The target is the crossover junction endodeoxyribonuclease RuvC from Bacteroidota.

Target sequence: MTHALNEGPEPPEKLIMGIDPGTNVMGYAIIEVRGQRVKVLEYDVLNLGKNKKLTNHAQKLEFIFTQVTRLIEQFLPDELAIEAPFYGVNVQSMLKLGRAQGVAIAAALARQIPYVEYAPSRVKQSVTGNGQASKEQVAAMVVQILKIDADPSKLLDATDALAVALCHHFQSGPTMRLTTTKAGGKPGGPKKKAGATAASWDSFITNNPGRVK

Starting minibinder: QMSWDDLAKQMRKILDSLPEDIAEDARLELAKKFAKELAGEKAESEEEQENIENMALVLVRFFNVQQ

The predicted pose of the binder on its target:
């Protein structure tokens, strides 16, 4: 009853799922966005390397698909943000990362959930201001941004997944749209993800004609 | 001496001590001033100073996200 009587109309919620692909550990996070507010619903890892039931790469891929599908069915995210594989010197690891990422993406696409891929340096830049930040620096900033308690038992891959989700939210904000449209926005402007930012953008224009001065 | 984790905590604590109704541009200006002071005391290079200042800007950007 109290929720039905909550007077202030709240902005529509959007759920973002963040994924940090890995060969031994895959991080995942789900955040809820309401206007400017961000709330963590869950962040953790899928342990691939230390799970003795997963004895080969095919079993790891099947496990990723099954678990990502379960998380999607549980949380019903509106969008998926996923980190691109890191370019390393080991081609075999790159291929395994690419397959792990592809399976996670396929689970989302099977449910018609759109996804965006982010370079690791862009994720780091978004949440720390430094595209070469360490995992520890990312975790520290994520903890401070989200006002969550640091959990020393959680692997840094879980906070990396939160960073991916935050990066996606940061790139979708009205301030970021104004910054990126300098590079040549279309007529009709920054209407990408209209459902995500359209109300706030239209509201700004309508309610602030004097700020155009 | 002061770890990057401690710097982030200190910057967050200062931002949280500001009145909630402060204008966004004033919050940004104060965060920049504090970041320059902290960097001037702690940074050992121009690159490290820039990293500390960028940390503050990120925290200010996400400040309204928490409210």
């Amino acid at each position: 009853m109290t929720h039905a009587l909550n007077e202030g109309p709240e902005p529509p919620e959007k759920l973002i799922m963040g994924i940090d692909p890995g060969t031994n550990v895959m991080g995942y996070a789900i955040i809820e966005v309401r206007g400017q507010r961000v709330k963590v619903l869950e962040y953790d890892v899928l342990n691939l390397g230390k799970n003795k039931k997963l004895t080969n790469h095919a079993q790891k891929l099947e496990f990723i698909f099954t678990q990502v599908t379960r998380l999607i069915e549980q949380f019903l995210p509106d969008e998926l943000a996923i980190e691109a594989p890191f370019y390393g010197v080991n081609v075999q690891s790159m291929l395994k990362l690419g397959r792990a990422q592809g399976v996670a993406i396929a689970a989302a696409l099977a449910r018609q959930i759109p996804y965006v891929e982010y370079a690791p340096s862009r994720v780091k830049q978004s949440v720390t201001g430094n595209g070469q930040a360490s995992k520890e620096q990312v975790a520290a900033m994520v903890v401070q941004i989200l006002k969550i308690d640091a959990d020393p038992s959680k692997l840094l891959d879980a906070t990396d997944a939160l960073a991916v989700a935050l990066c996606h939210h940061f790139q979708s904000g009205p301030t970021m749209r104004l910054t990126t449209t300098k590079a040549g926005g279309k007529p009709g402007g920054p209407k990408k993800k209209a459902g995500a930012t359209a109300a706030s953008w239209d509201s700004f224009i309508t309610n602030n004609p004097g700020r155009v001065k | 001496q002061m770890s990057w984790d401690d710097l982030a905590k200190q910057m967050r604590k200062i931002l949280d001590s500001l009145p909630e109704d402060i204008a966004e541009d004033a919050r940004l200006e104060l965060a920049k001033k504090f970041a320059k002071e902290l960097a001037g005391e702690k940074a050992e290079s121009e690159e490290e100073q820039e990293n500390i200042e960028n940390m503050a800007l990120v925290l200010v950007r996400f400040f309204n996200v928490q409210q």

All structures here are computed, and every effect on binding is an estimate that no experiment has tested.

The first candidate is N54H, in binder helix 3, where the asparagine rests against target G129 and hydrogen-bonds to its backbone. The N54H form is predicted to perform worse than the starting design, which remains the incumbent. The variant cannot be placed reliably on the target. A ring may be unable to reproduce the small amide's bond.

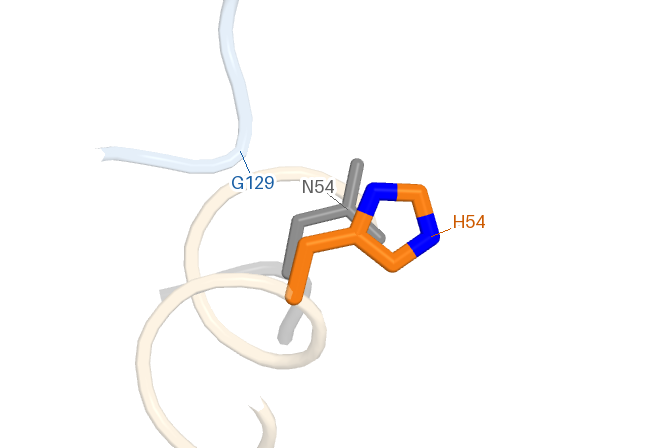
N54H beside target G129, with the old side chain gray, the new one orange and the target blue. In every panel, a dashed line is a polar contact in that particular model; the text follows the consensus of the predictions, so the two can differ.

M55W replaces a helix 3 methionine that lies against target M141. With this swap, binding is expected to go down. No dependable pose emerges, but a rigid indole plausibly needs more room than the flexible methionine.

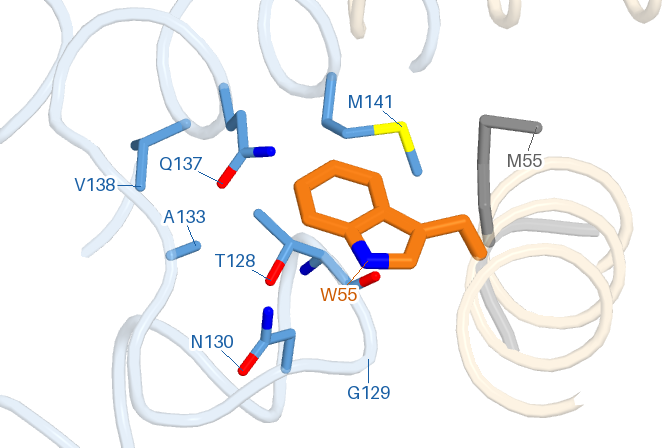
M55W near target T128, Q137 and M141.

R61F changes a helix 3 arginine that touches target F170 and M176. The variant's modelled binding underperforms the incumbent's. Its placement is uncertain, so contacts offer no explanation, though an aromatic neighbor is evidently no guarantee that phenylalanine will suit.

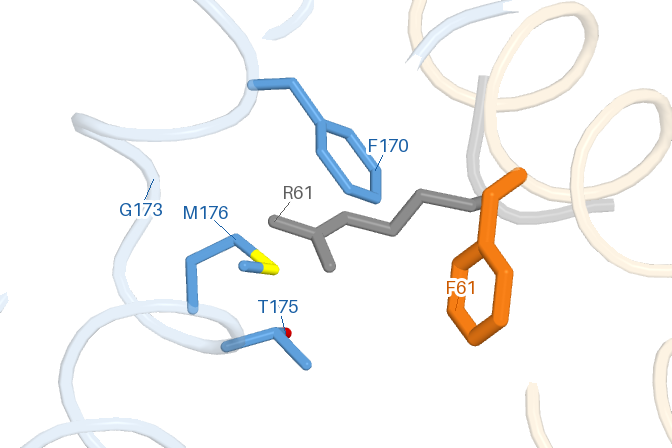
R61F near target F170 and M176.

Next comes K9L/N54L/V58W/Q66Y. Binder K9, in helix 1, grazes target Q144; N54 bonds to target G129; V58, in helix 3, meets target V127 and M141; and Q66, in the tail, touches target K147. Predicted binding strength is lower than the incumbent's. There is no reliable pose. Losing the N54 amide or crowding position 58 could be responsible, but neither is isolated here.

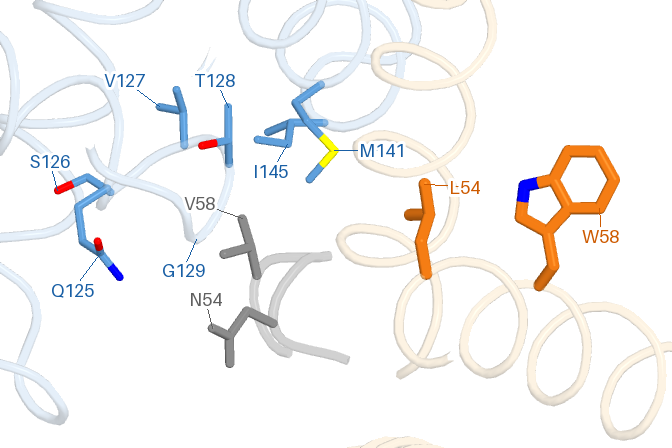
V58W and N54L near target V127, G129 and M141.

Q66N shortens that tail glutamine beside target K147 by one methylene. This form is predicted to perform better, and it becomes the incumbent. In a shifted pose, N66 touches target L146 and K147 and hydrogen-bonds to the L146 backbone. Binder A8 also gains target A140, and binder R61 gains target L178. The shorter side chain probably positions its amide better for a backbone bond.

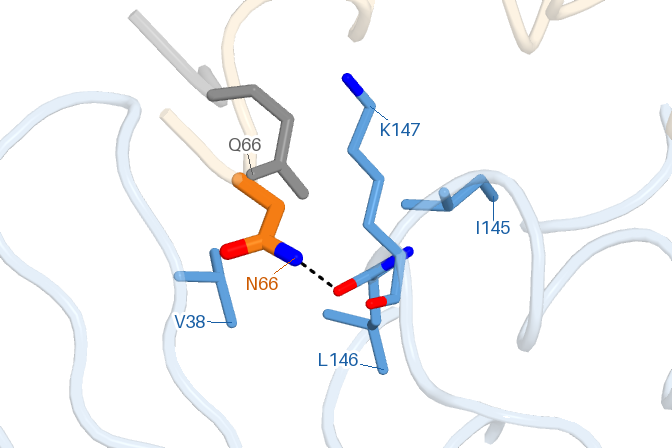
Q66N near target V38, L146 and K147.

L59K alters a helix 3 leucine nestled against target M141, Q144 and I145. Binding is expected to fall steeply. The variant has no trustworthy pose, and the likely cost is burying a charge against a largely nonpolar patch.

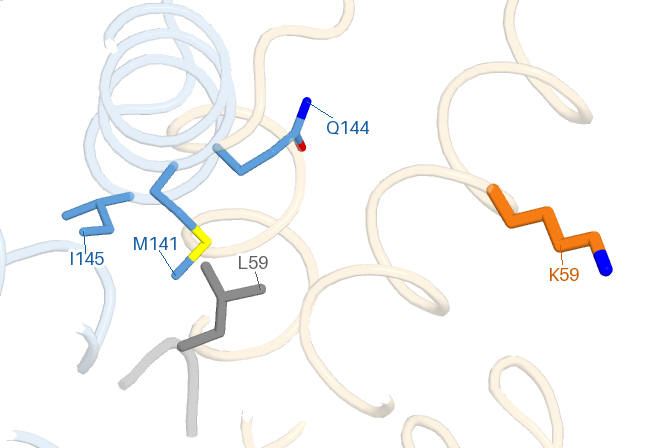
L59K near target M141, Q144 and I145.

N64D makes an acid of a helix 3 asparagine that only brushes target Q36 and R37. Its computed binding underperforms the incumbent's. The pose is too uncertain to show why, and the nearby target arginine does not appear to reward a negative charge.

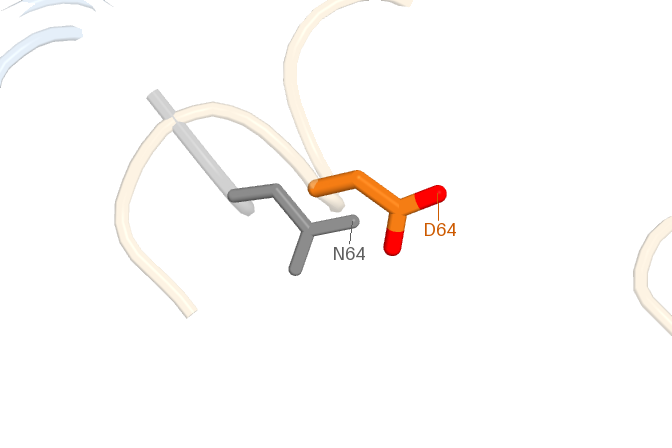
N64D, with no target residue close enough to draw.

F62H exchanges the helix 3 ring that contacts target F170. Predicted binding strength is far higher, so H62 joins N66 in the incumbent. Histidine still meets F170, but the binder shifts: its V65 backbone bonds to target K147, and its N66 backbone pairs with that of target V38, while its R61 leaves target L178. The smaller, more polar ring may let the tail settle more favorably.

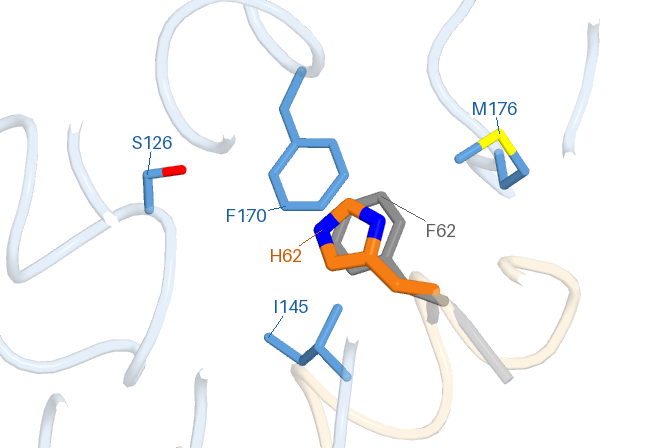
F62H near target S126, I145 and F170.

A8I enlarges a helix 1 alanine facing target A140. This form is predicted to perform far worse than the incumbent. Isoleucine reaches target M141 and Q144 as well, yet the binder moves and loses both new tail bonds, along with a backbone bond between its M55 and target T128. The branched side chain probably acts as a wedge: touching more residues need not mean fitting better.

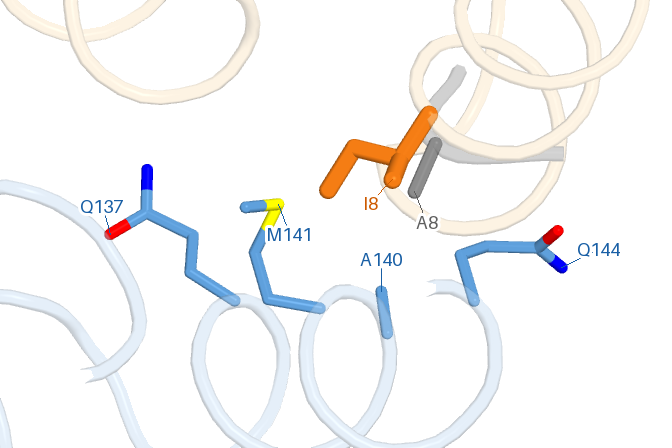
A8I near target A140, M141 and Q144.

In D5E/S17A/E37N/V58L, binder D5 in helix 1 skims target A140, S17 and E37 make no lasting contact, and V58 sits against target V127, T128 and M141. Binding is expected to drop sharply. L58 keeps the same partners, but binder N54 loses target G129 and binder M55 loses its bond to target T128. The longer leucine may displace helix 3, although the other swaps could contribute.

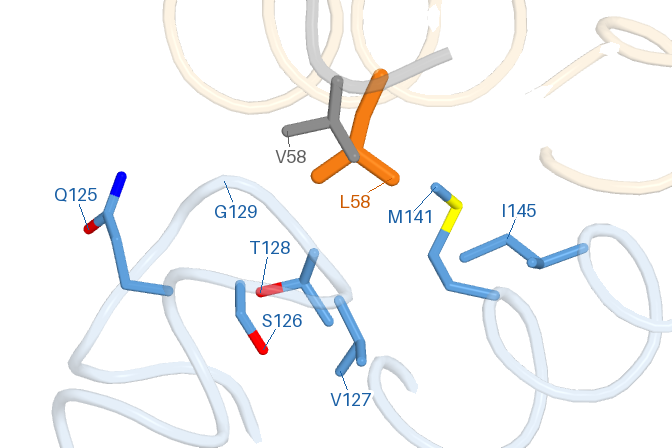
V58L near target V127, T128 and M141.

N51D changes a helix 3 asparagine that touches and hydrogen-bonds to target N130. The variant's modelled binding falls short of the incumbent's. Aspartate bonds to both target N130 and Q137, but gives up the close packing with N130, and the tail loses the two bonds that came with F62H. The added hydrogen bond may not repay those losses.

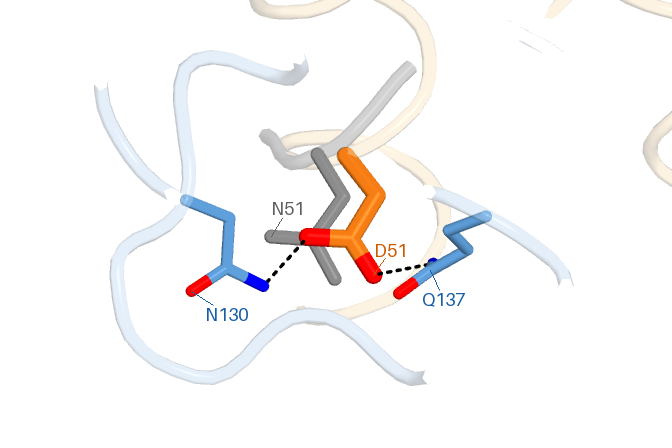
N51D near target N130 and Q137.

E24M/L30F/K33R/Q67V combines three helix 2 swaps with one in the tail. Binder E24 and K33 have no stable partners, L30 touches target W201, and Q67 bonds to the backbone of target L146. Computed binding strength is far lower than the incumbent's. F30 adds target F204, which R33 also brushes, while V67 loses hold of the target. Valine cannot make a side-chain hydrogen bond, a plausible but unisolated cause.

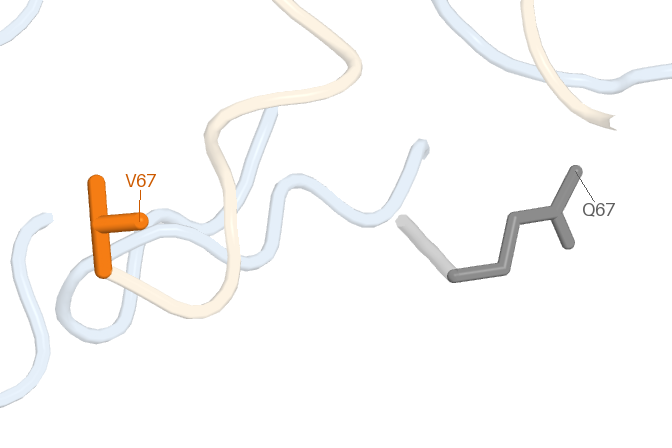
Q67V, with no target residue within drawing distance.

R12N shortens a helix 1 arginine that lies along target Q144 and K147 and bonds to the Q144 backbone, despite the like charge of K147. This form is predicted to perform far worse. Asparagine still bonds to Q144, and binder D16 gains a salt bridge to K147, but the arginine's packing disappears and binder M55 and V58 lose contacts with target T128. Arginine's reach seems to outweigh its charge penalty.

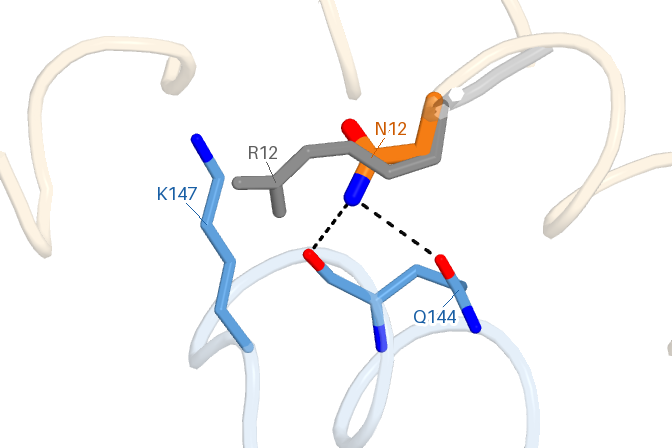
R12N near target Q144 and K147.

E37D trims a helix 2 glutamate that has no persistent target contact. Binding is expected to go down substantially. Aspartate finds no partner either, yet the pose moves and binder M55, V65 and N66 lose backbone bonds to the target. Local contacts do not explain this, though aspartate's weaker preference for helices might.

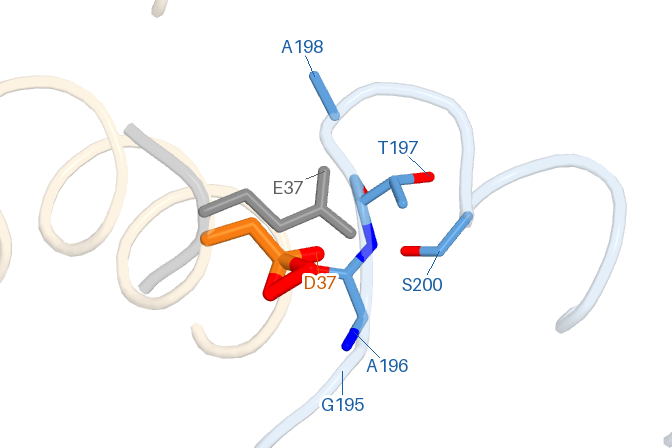
E37D with target A196, T197 and A198.

L30F now appears alone, at the helix 2 leucine touching target W201. Its predicted binding roughly parallels the incumbent's, and the swap is not kept. Phenylalanine retains W201, suggesting that either nonpolar side chain serves. The large loss with E24M/L30F/K33R/Q67V therefore probably involves the other swaps.

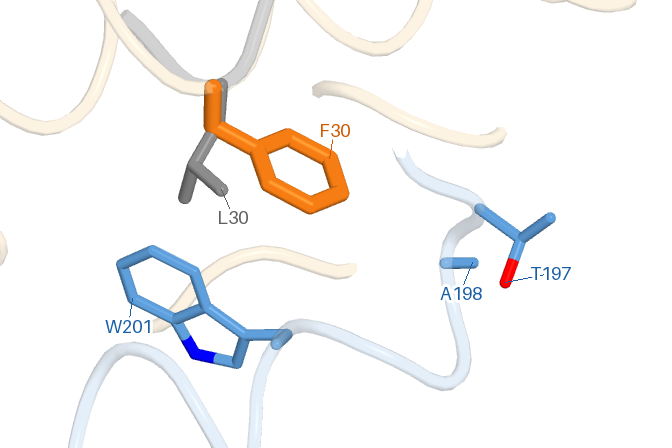
L30F near target T197, A198 and W201.

In D5L/L18M/G40E/N64G, binder D5 and N64 lightly touch target A140 and Q36 respectively, while L18 in a loop and G40 in helix 2 have no regular partners. Predicted binding strength is higher, and all four swaps enter the incumbent. L5 now rests against A140, and binder A8 and K9 gain target Q144. Binder N66 trades its backbone pairing with target V38 for another bond to that backbone. G64 remains marginal, and M18 and E40 stay out of contact. Better nonpolar packing along helix 1 is a reasonable explanation, but no single swap can take the credit.

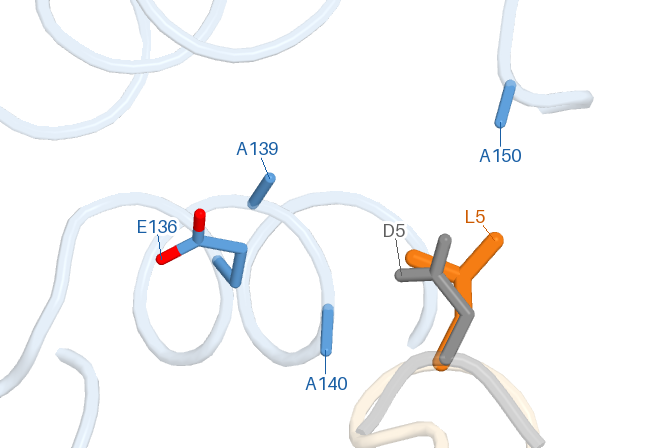
D5L near target E136, A139 and A140.

A8I returns on this new background, where the alanine touches target A140 and Q144. The form is predicted to perform far worse than the incumbent. Isoleucine again adds target M141, while binder L59 loses target Q144. The same result on two backgrounds strengthens the inference that space here is tight.

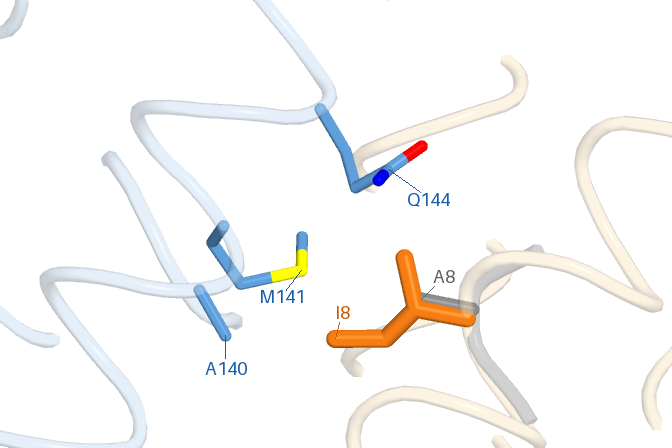
A8I beside target A140, M141 and Q144.

D6E/K36E/M55F/L59F changes two noncontacting residues in helices 1 and 2, together with binder M55, which meets target M141, and L59, which meets target M141 and Q144. Binding is expected to fall markedly. F55 adds target Q137 and F59 adds target I145, but binder N54 loses its bond to target G129 and binder V58 leaves target V127. The rings may push helix 3 out of place, though their effects are not separated from the other swaps.

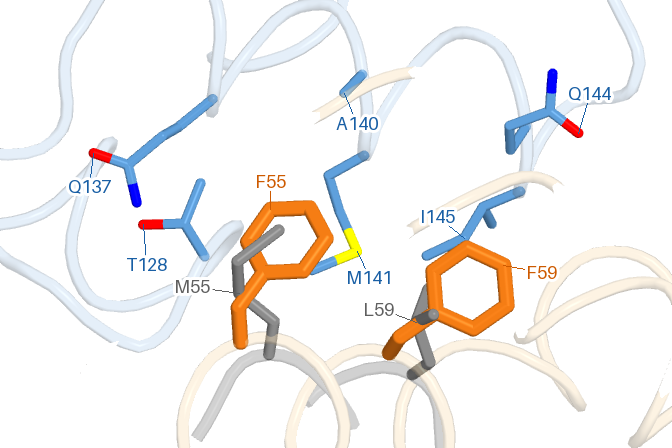
L59F and M55F near target Q137, M141, Q144 and I145.

The best design carries D5L/L18M/G40E/F62H/N64G/Q66N. Its interface is modelled with confidence, and it is predicted to bind far better than the start.

Final sequence: QMSWLDLAKQMRKILDSMPEDIAEDARLELAKKFAKELAEEKAESEEEQENIENMALVLVRHFGVNQ

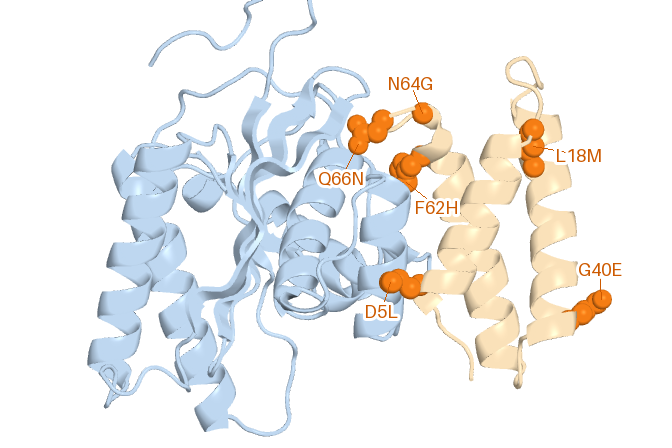
The final complex, with the target pale blue, the binder pale orange and side chains that differ from the start as orange spheres.

The predictions favor a binder that covers target V127, T128, M141 and Q144 with moderately sized nonpolar side chains: M55, V58 and L59 in helix 3. Beside them, neutral amides at binder positions 51 and 54 bond to target N130 and G129, and histidine is preferred to phenylalanine at 62, against target F170. Helix 1 does best with a small A8 against target A140 and a long R12 along target Q144 and K147, while L5 is supported only as part of a group. In the tail, V65 covers target V38 and I145, the short amide N66 bonds to the backbone of target V38 and L146, and Q67 bonds to target K147.

The predictions disfavor extra bulk at binder positions 8 and 55, and possibly at 58 and 59. They also argue against lysine at 59, histidine at 54, phenylalanine at 61, asparagine at 12 and aspartate at 37, 51 or 64.